A small protein that binds this site on an IclR family transcriptional regulator from Streptomyces griseoruber faces a mixed chemical problem. Exposed strand and loop backbone offers hydrogen bonds, while nonpolar side chains lie close to charges of both signs. The binder must cover the greasy groups without stranding the polar ones.

Target sequence: MTQDDLRERARPVLEELGRRTDENIHLSVPDGESLVLIDKVPSTRPVQTVAQVGERVPMILTASGWAYLSRLPVSERTPRIPPVVDLATGARLTRKEVLAELEAVAGRGFAVNPGRWRPDVSAVGSAISDRQGQPVAALSISLPSYRLTGDLHEPYGQLVMEATERISAELARR

The starting minibinder, 63 residues long: MERLVKIIDSDTGKVLSELLDARVDFHSGPYIRVDGLRFPKTKEFKIKIDEETNTITLIVKER

Folding the sequences together gives this model.
């Protein structure tokens, strides 16, 4: 599976999700302790989040990252989490607290990032799996924090999960 | 003195966000960048600077 093949198969799904939300849609793949943005569909709105293809973002502070980590076996999650995670909000999470949240993410199927890395940027994300059920990528709806009201967590979560399920099914066909 | 960046909806006058110590970059081509957001340099976008309060107000049209 190449990045070009993933990007090509995912693109129609990204575009549909963009039409339904009119927010930035990001497709990312893991590389070490980061995710690398490999494709995006920009919002038509004047105010948008900033991201460029090729940009690296931390797994431990992003919705895409938490969605990806939640699909790993528990034994593989722990070494990727620092003992203390400092949030942009000024709050701190312990490794134990992050692991507990990743279990919740695994259970519901999506992650919400309410400004943990950059306070003004929020996101809702879910993981893409290959034929073997291994997480290989993540998809997110990225938007200014002031546009992510609490009532959007569940609807956007369902939309991004539907999108990643469609992409995962597409990957399984070949 | 800490810098405050306020984002105000031009249609409603509502304060959409307040960002403390946000980094503002005026040199991003057709955009102004404030931390993780970008704002287009259009006629509808307005900037007010109040040096007494160290506040930058961005007045934006959402749609």
């Amino acid at each position: 599976m190449t990045q070009d093949d993933l990007r090509e198969r995912a693109r129609p799904v990204l575009e549909e999700l963009g039409r339904r939300t009119d927010e930035n849609i990001h497709l990312s793949v893991p590389d070490g302790e980061s995710l690398v943005l490999i494709d995006k569909v920009p919002s038509t709105r004047p105010v948008q989040t900033v991201a460029q293809v090729g940009e690296r973002v931390p797994m431990i502070l992003t919705a895409s990252g938490w969605a990806y980590l939640s699909r790993l076996p528990v034994s593989e999650r722990t070494p990727r989490i620092p003992p203390v995670v400092d949030l942009a909000t000024g709050a701190r999470l312990t490794r134990k607290e992050v692991l507990a949240e990743l279990e919740a993410v695994a259970g519901r199927g999506f992650a919400v990032n309410p400004g943990r890395w950059r306070p003004d940027v929020s996101a809702v994300g879910s993981a893409i799996s290959d034929r073997q059920g291994q997480p290989v990528a993540a998809l997110s709806i990225s938007l200014p924090s002031y546009r992510l009201t609490g009532d959007l967590h569940e609807p956007y979560g369902q939309l991004v999960m539907e999108a990643t399920e469609r992409i995962s099914a597409e990957l399984a066909r070949r | 003195m800490e810098r405050l960046v306020k984002i105000i909806d031009s249609d409603t006058g509502k304060v959409l966000s307040e960002l403390l110590d946000a980094r503002v970059d005026f040199h991003s081509g057709p955009y102004i960048r404030v931390d993780g957001l970008r704002f287009p340099k259009t006629k509808e976008f307005k900037i007010k600077i109040d040096e007494e309060t160290n506040t930058i107000t961005l007045i934006v049209k959402e749609r």

All structures and binding changes described here are computed, and none has been confirmed by measurement.

## Trial 1: Positions 7 and 62

Binder isoleucine 7 is changed to leucine and glutamate 62 to lysine. Ile7 has no steady target contact, whereas Glu62 packs against and hydrogen-bonds to target Tyr146 and forms a salt bridge with target Arg147. This variant seems, by prediction, to bind far less strongly than the starting design, and it has no reliable pose. Placing a positive charge beside an arginine is a plausible cause, although the two mutations are not separated.

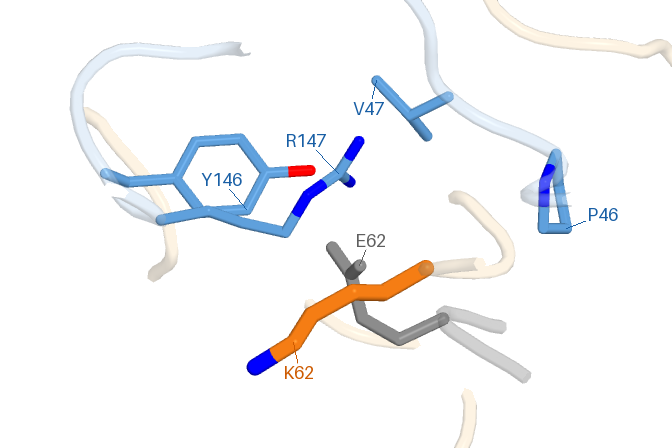
Glutamate 62 to lysine, overlaid on the earlier pose near target Tyr146 and Arg147, with the old side chain gray, the new one orange and target residues blue. Dashes in these pictures mark polar contacts in a single prediction; the text follows the consensus of the predictions, so the two can differ.

## Trial 2: Positions 39 and 63

Phenylalanine 39, which rests on target Val47, becomes asparagine, and arginine 63, which grazes target Arg45, becomes tyrosine. The predicted result is a much looser complex, with no dependable geometry. A small amide is probably a poor cover for valine, but either mutation could contribute.

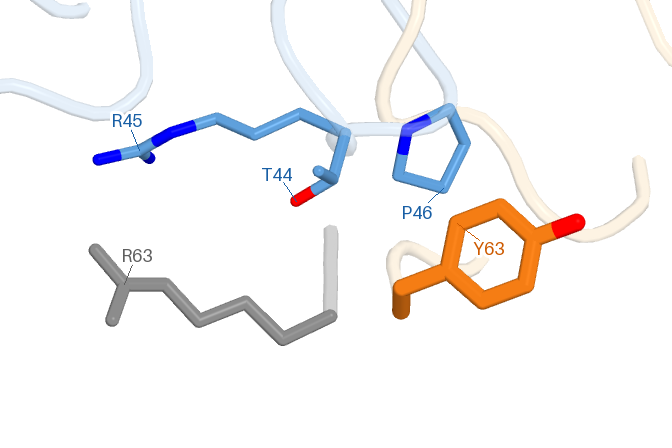
Arginine 63 to tyrosine, overlaid on the earlier pose beside target Thr44, Arg45 and Pro46.

## Trial 3: Positions 17, 33 and 62

The mutations are serine 17 to leucine, arginine 33 to isoleucine and glutamate 62 to phenylalanine. Ser17 and Glu62 both touch target Tyr146, and Arg33 lies against target Val50, near the like charge of target Arg118. When all three are introduced, the modelled complex is weaker and its arrangement uncertain. As in trial 1, the carboxylate that pairs with target Arg147 is gone, and added nonpolar surface may not compensate.

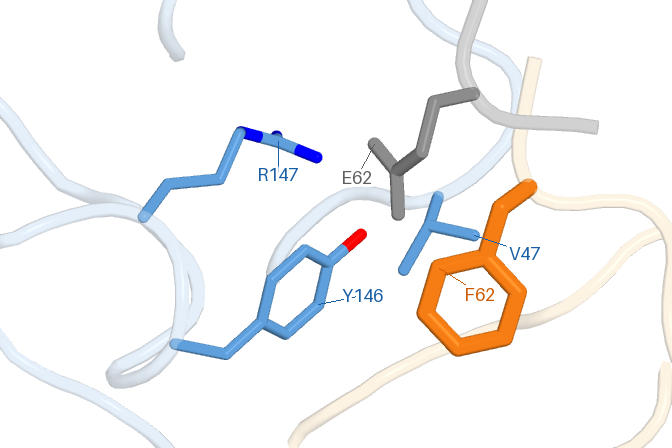
Glutamate 62 to phenylalanine, with target Val47, Tyr146 and Arg147.

## Trial 4: Positions 16 and 36

Leucine 16 is changed to valine and glycine 36 to lysine. Leu16 packs against target Tyr146, while the backbone of Gly36 hydrogen-bonds to target Val50 and Asp120. The variant is expected to bind less tightly than the starting design, and no trustworthy pose emerges. Valine may fall short of the tyrosine, or lysine may sit badly near target Arg118.

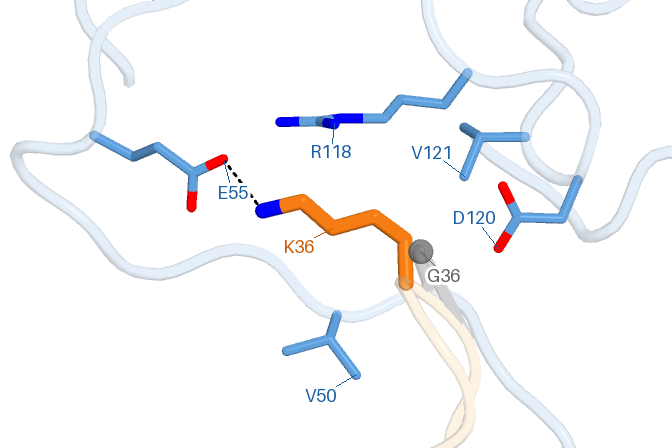
Glycine 36 to lysine, with target Val50, Arg118, Asp120 and Val121.

## Trial 5: Position 39

Phenylalanine 39, the partner of target Val47, is changed to glutamine. For predicted binding this is very harmful, and the binder can no longer be placed with confidence. Here the loss belongs to one position. Together with trial 2, it suggests that a polar amide cannot replace the ring that shields this valine from water.

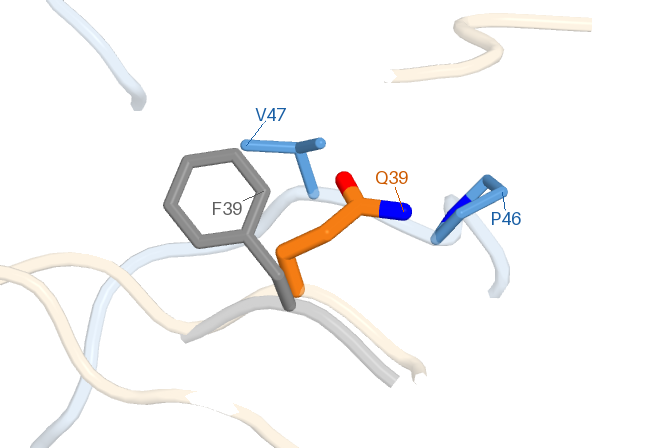
Phenylalanine 39 to glutamine, beside target Pro46 and Val47.

## Trial 6: Positions 19, 37 and 38

Leucine 19 becomes alanine, leucine 37 becomes valine and arginine 38 becomes tyrosine. Both leucines touch target Asp120, and Leu37 also reaches target Thr49 and Pro144. Arg38 packs on target Gln48 and Val50 and hydrogen-bonds to Gln48 through backbone and side chain. The resulting binder is predicted to stick far worse than the starting design, with no settled pose. Shortening two leucines may leave gaps, though the arginine's loss could matter as much.

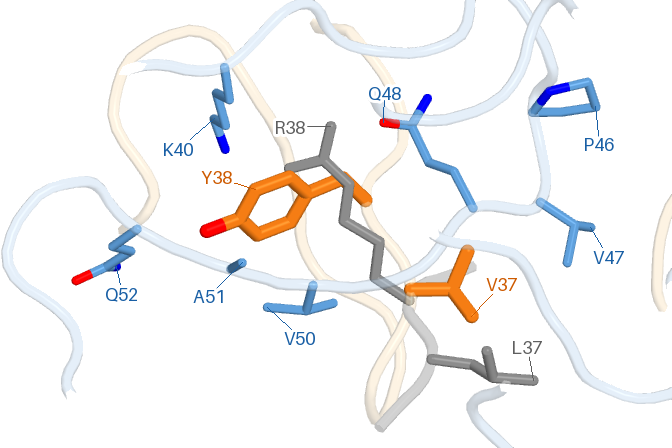
Leucine 37 to valine and arginine 38 to tyrosine, with target Val47, Gln48 and Val50.

## Trial 7: Positions 37, 38 and 39

The mutations are leucine 37 to serine, arginine 38 to tyrosine and phenylalanine 39 to tryptophan. These consecutive strand residues together cover target Val47 through Val50. The calculation suggests far weaker binding and gives no convincing placement. Changing three neighbors probably disrupts the fit between strands, so tryptophan cannot be judged on its own.

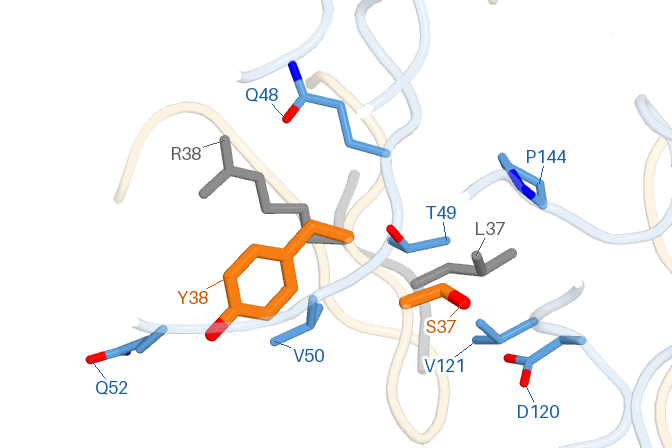
Leucine 37 to serine and arginine 38 to tyrosine, overlaid on the earlier pose near target Gln48, Thr49, Val50 and Pro144.

## Trial 8: Position 36

Glycine 36 is changed to histidine. The glycine, in a loop, meets target Val50 and Asp120 through backbone hydrogen bonds alone. The variant is computed to bind more tightly than the starting design and becomes the best design so far.

His36 keeps both backbone bonds, adds hydrogen bonds to target Arg118 and Asp120, and packs against these two and target Val121. An imidazole ring can both donate and accept hydrogen bonds, which probably suits a spot bordered by opposite charges. The lysine of trial 4 could only donate.

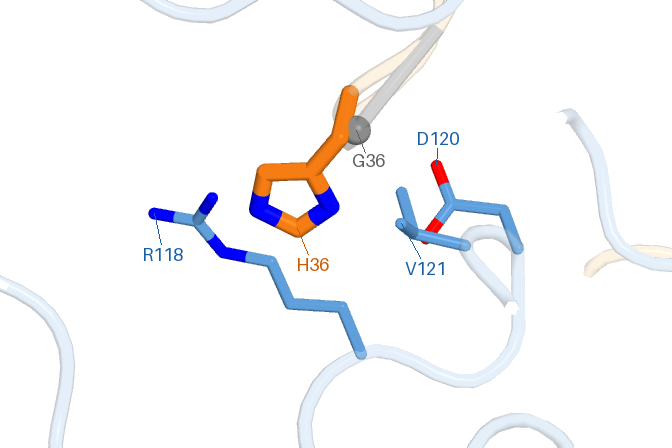
Glycine 36 to histidine, with target Arg118, Asp120 and Val121.

## Trial 9: Position 40

Proline 40, which lies against target Pro46, is changed to tryptophan. With this mutation the predicted complex is weaker than that of the best design so far.

Trp40 gains a backbone hydrogen bond to target Pro46, and it packs on and hydrogen-bonds to target Gln48. Binder Leu37 also picks up target Val47. However, binder Arg38 loses its side-chain contacts with Gln48, and binder Arg63 loses a salt bridge with target Asp22. The large indole appears to displace the arginine from Gln48, so new contacts come at the price of old ones.

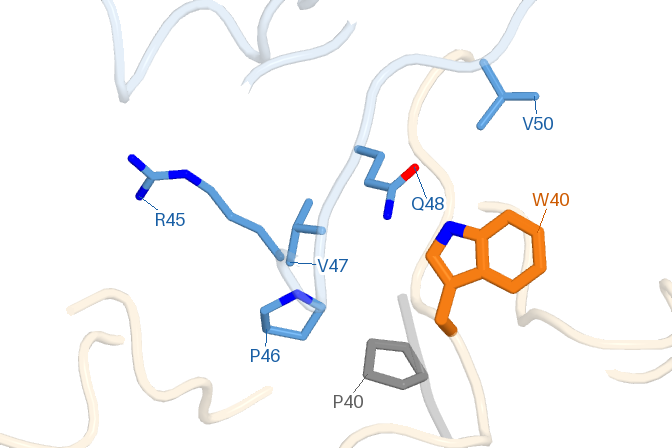
Proline 40 to tryptophan, with target Pro46, Val47 and Gln48.

## Trial 10: Positions 33, 35 and 40

Arginine 33 becomes valine, aspartate 35 becomes leucine and proline 40 becomes methionine. Arg33 touches target Val50, Asp35 sits near the like charge of target Asp120, and Pro40 touches target Pro46. The variant is modelled as binding much less tightly than the best design so far. Without a reliable pose, the contacts cannot explain why.

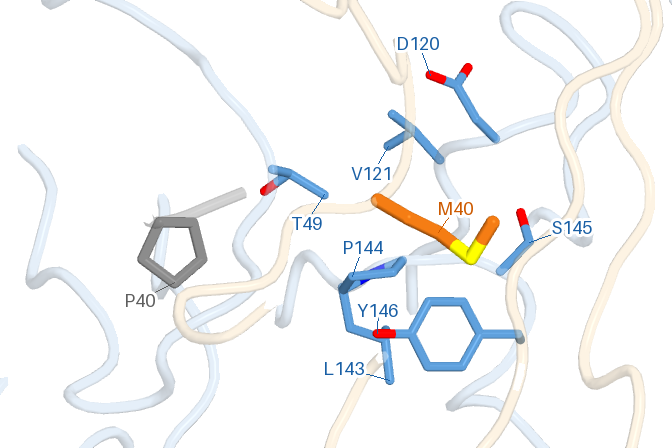
Proline 40 to methionine, overlaid on the earlier pose, with target Thr49, Asp120, Pro144 and Tyr146 drawn.

## Trial 11: Positions 16, 37 and 40

The mutations are leucine 16 to isoleucine, leucine 37 to threonine and proline 40 to phenylalanine. The old residues cover, respectively, target Tyr146, the patch around target Thr49 and Pro144, and target Pro46. The combination is strongly detrimental to predicted binding and leaves the pose undefined. All three variants with a shorter residue at 37 fare badly, which hints that leucine's reach matters, although each carries other mutations.

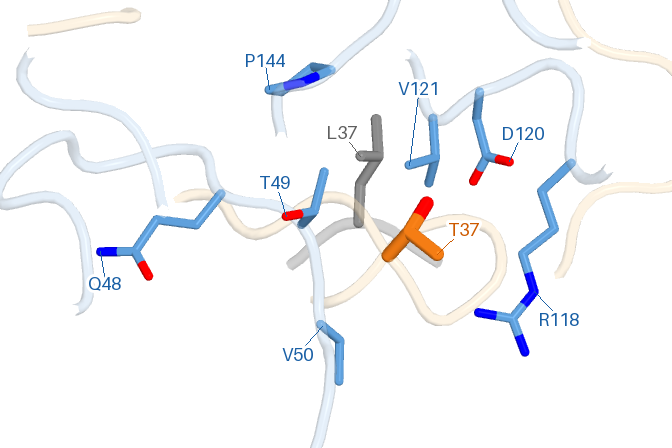
Leucine 37 to threonine, overlaid on the earlier pose near target Thr49, Asp120 and Pro144.

## Trial 12: Positions 17, 35 and 36

Serine 17 is changed to phenylalanine, aspartate 35 to tyrosine and histidine 36 to glutamate. Ser17 touches target Tyr146, Asp35 lies near target Asp120, and His36 links target Arg118 and Asp120. This binder is expected to hold far less well than the best design so far, and its position is unresolved. Glutamate may be repelled by Asp120, and the two new rings could add crowding.

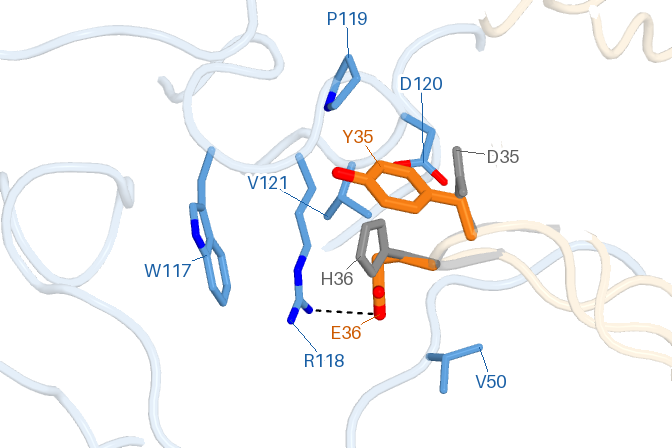
Histidine 36 to glutamate and aspartate 35 to tyrosine, with target Arg118, Asp120 and Val121.

## Trial 13: Positions 36, 38 and 39

Histidine 36 becomes phenylalanine, arginine 38 becomes leucine and phenylalanine 39 becomes methionine. His36 hydrogen-bonds to target Arg118 and Asp120, Arg38 hydrogen-bonds to target Gln48, and Phe39 covers target Val47. Binding appears far weaker in the model, with no credible pose. None of the new side chains can restore those hydrogen bonds, a likely part of the explanation.

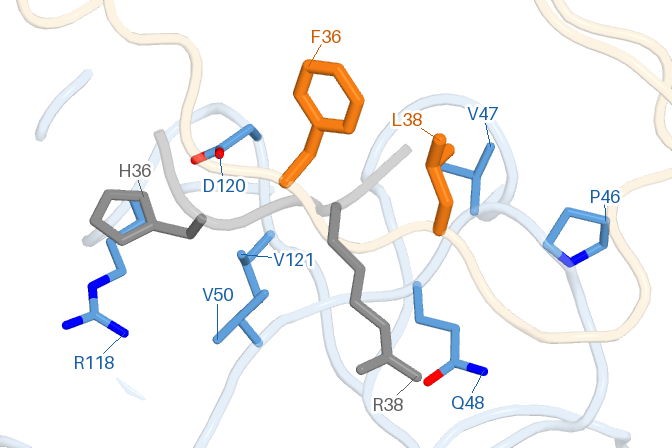
Histidine 36 to phenylalanine and arginine 38 to leucine, overlaid on the earlier pose near target Gln48, Arg118 and Asp120.

## Trial 14: Positions 40 and 43

Proline 40 is changed to leucine and lysine 43 to proline. Pro40 rests on target Pro46, while Lys43 has no steady target contact. The predicted complex is much tighter, and this variant replaces the best design so far.

Leu40 keeps the packing on target Pro46 and adds a backbone hydrogen bond to it, something proline, lacking an amide hydrogen, cannot donate. Tryptophan made this bond too, but leucine leaves binder Arg38 on target Gln48. Binder Thr42 now also touches Pro46, although binder Arg63 loses its salt bridge with target Asp22. Pro43 makes no steady contact but may stiffen its loop, so the gain belongs to the pair.

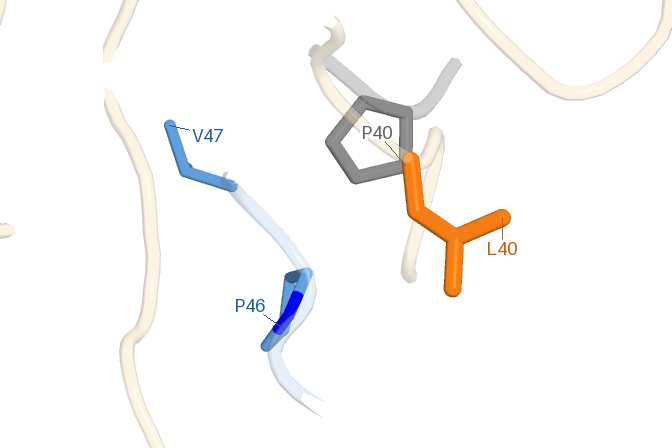
Proline 40 to leucine, with target Pro46 and Val47.

## Trial 15: Positions 35, 42 and 45

The mutations are aspartate 35 to lysine, threonine 42 to serine and phenylalanine 45 to valine. Asp35 lies near target Asp120, Thr42 touches target Pro46, and Phe45 makes no lasting contact. Together they are predicted to tighten the complex, giving a new best design so far.

Lys35 only brushes target Asp120, so any benefit from it probably comes from relieving repulsion. Ser42 leaves target Pro46, which binder Glu44 now packs against and Val45 grazes. Binder Arg63 regains its salt bridge with target Asp22 and hydrogen-bonds to the backbone of target Thr44. No single mutation can be credited.

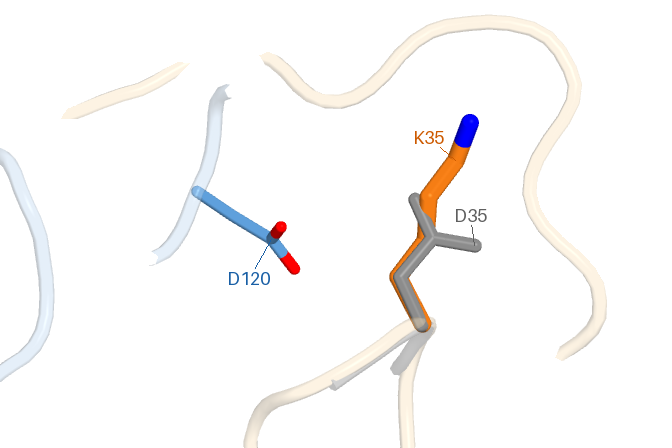
Aspartate 35 to lysine, beside target Asp120.

## Trial 16: Position 38

Arginine 38, which hydrogen-bonds to target Gln48 and packs on it and target Val50, is changed to phenylalanine. The mutation is unfavorable for predicted binding, relative to the best design so far.

Phe38 retains the backbone bond to Gln48 and the packing on Val50 but loses the side-chain contacts with Gln48. Binder Arg33 also leaves Val50, and binder Arg63 parts from target Asp22. Arginine probably fits because it combines a nonpolar stem with a polar tip, consistent with the poor showing of variants carrying tyrosine or leucine here.

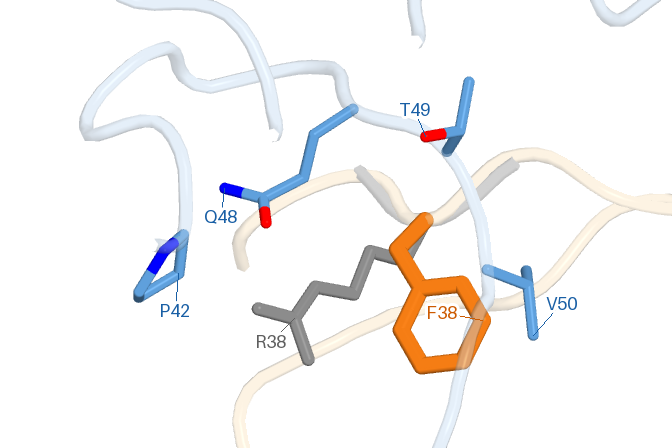
Arginine 38 to phenylalanine, with target Gln48, Thr49 and Val50.

## What the target asks of a binder

The best design overall comes from trial 15 and carries Lys35, His36, Leu40, Ser42, Pro43 and Val45. It has a confidently modelled interface and is predicted to bind far more strongly than the starting design.

Final sequence: MERLVKIIDSDTGKVLSELLDARVDFHSGPYIRVKHLRFLKSPEVKIKIDEETNTITLIVKER

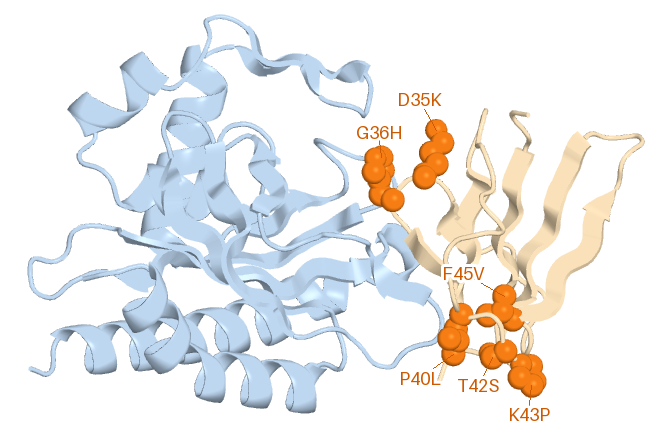
The whole final complex, with the target pale blue, the binder pale orange and the side chains that differ from the start as orange spheres.

The predictions favor a binder whose residues 36, 38 and 40 form backbone hydrogen bonds with target Val50, Gln48 and Pro46, respectively. Along this stretch, single mutations support histidine at 36 for the target's Arg118 and Asp120, arginine at 38 for its Gln48, and phenylalanine at 39 for its Val47. Combined mutations point less firmly to leucine at 37 and 40, lysine in place of aspartate at 35, and glutamate at 62 facing target Arg147, with binder Ile7, Leu16 and Ser17 against target Tyr146.

The predictions disfavor polar amides at 39, shorter side chains at 37, a bulky ring at 40, like charges facing each other, and purely nonpolar replacements for side chains that hydrogen-bond to the target.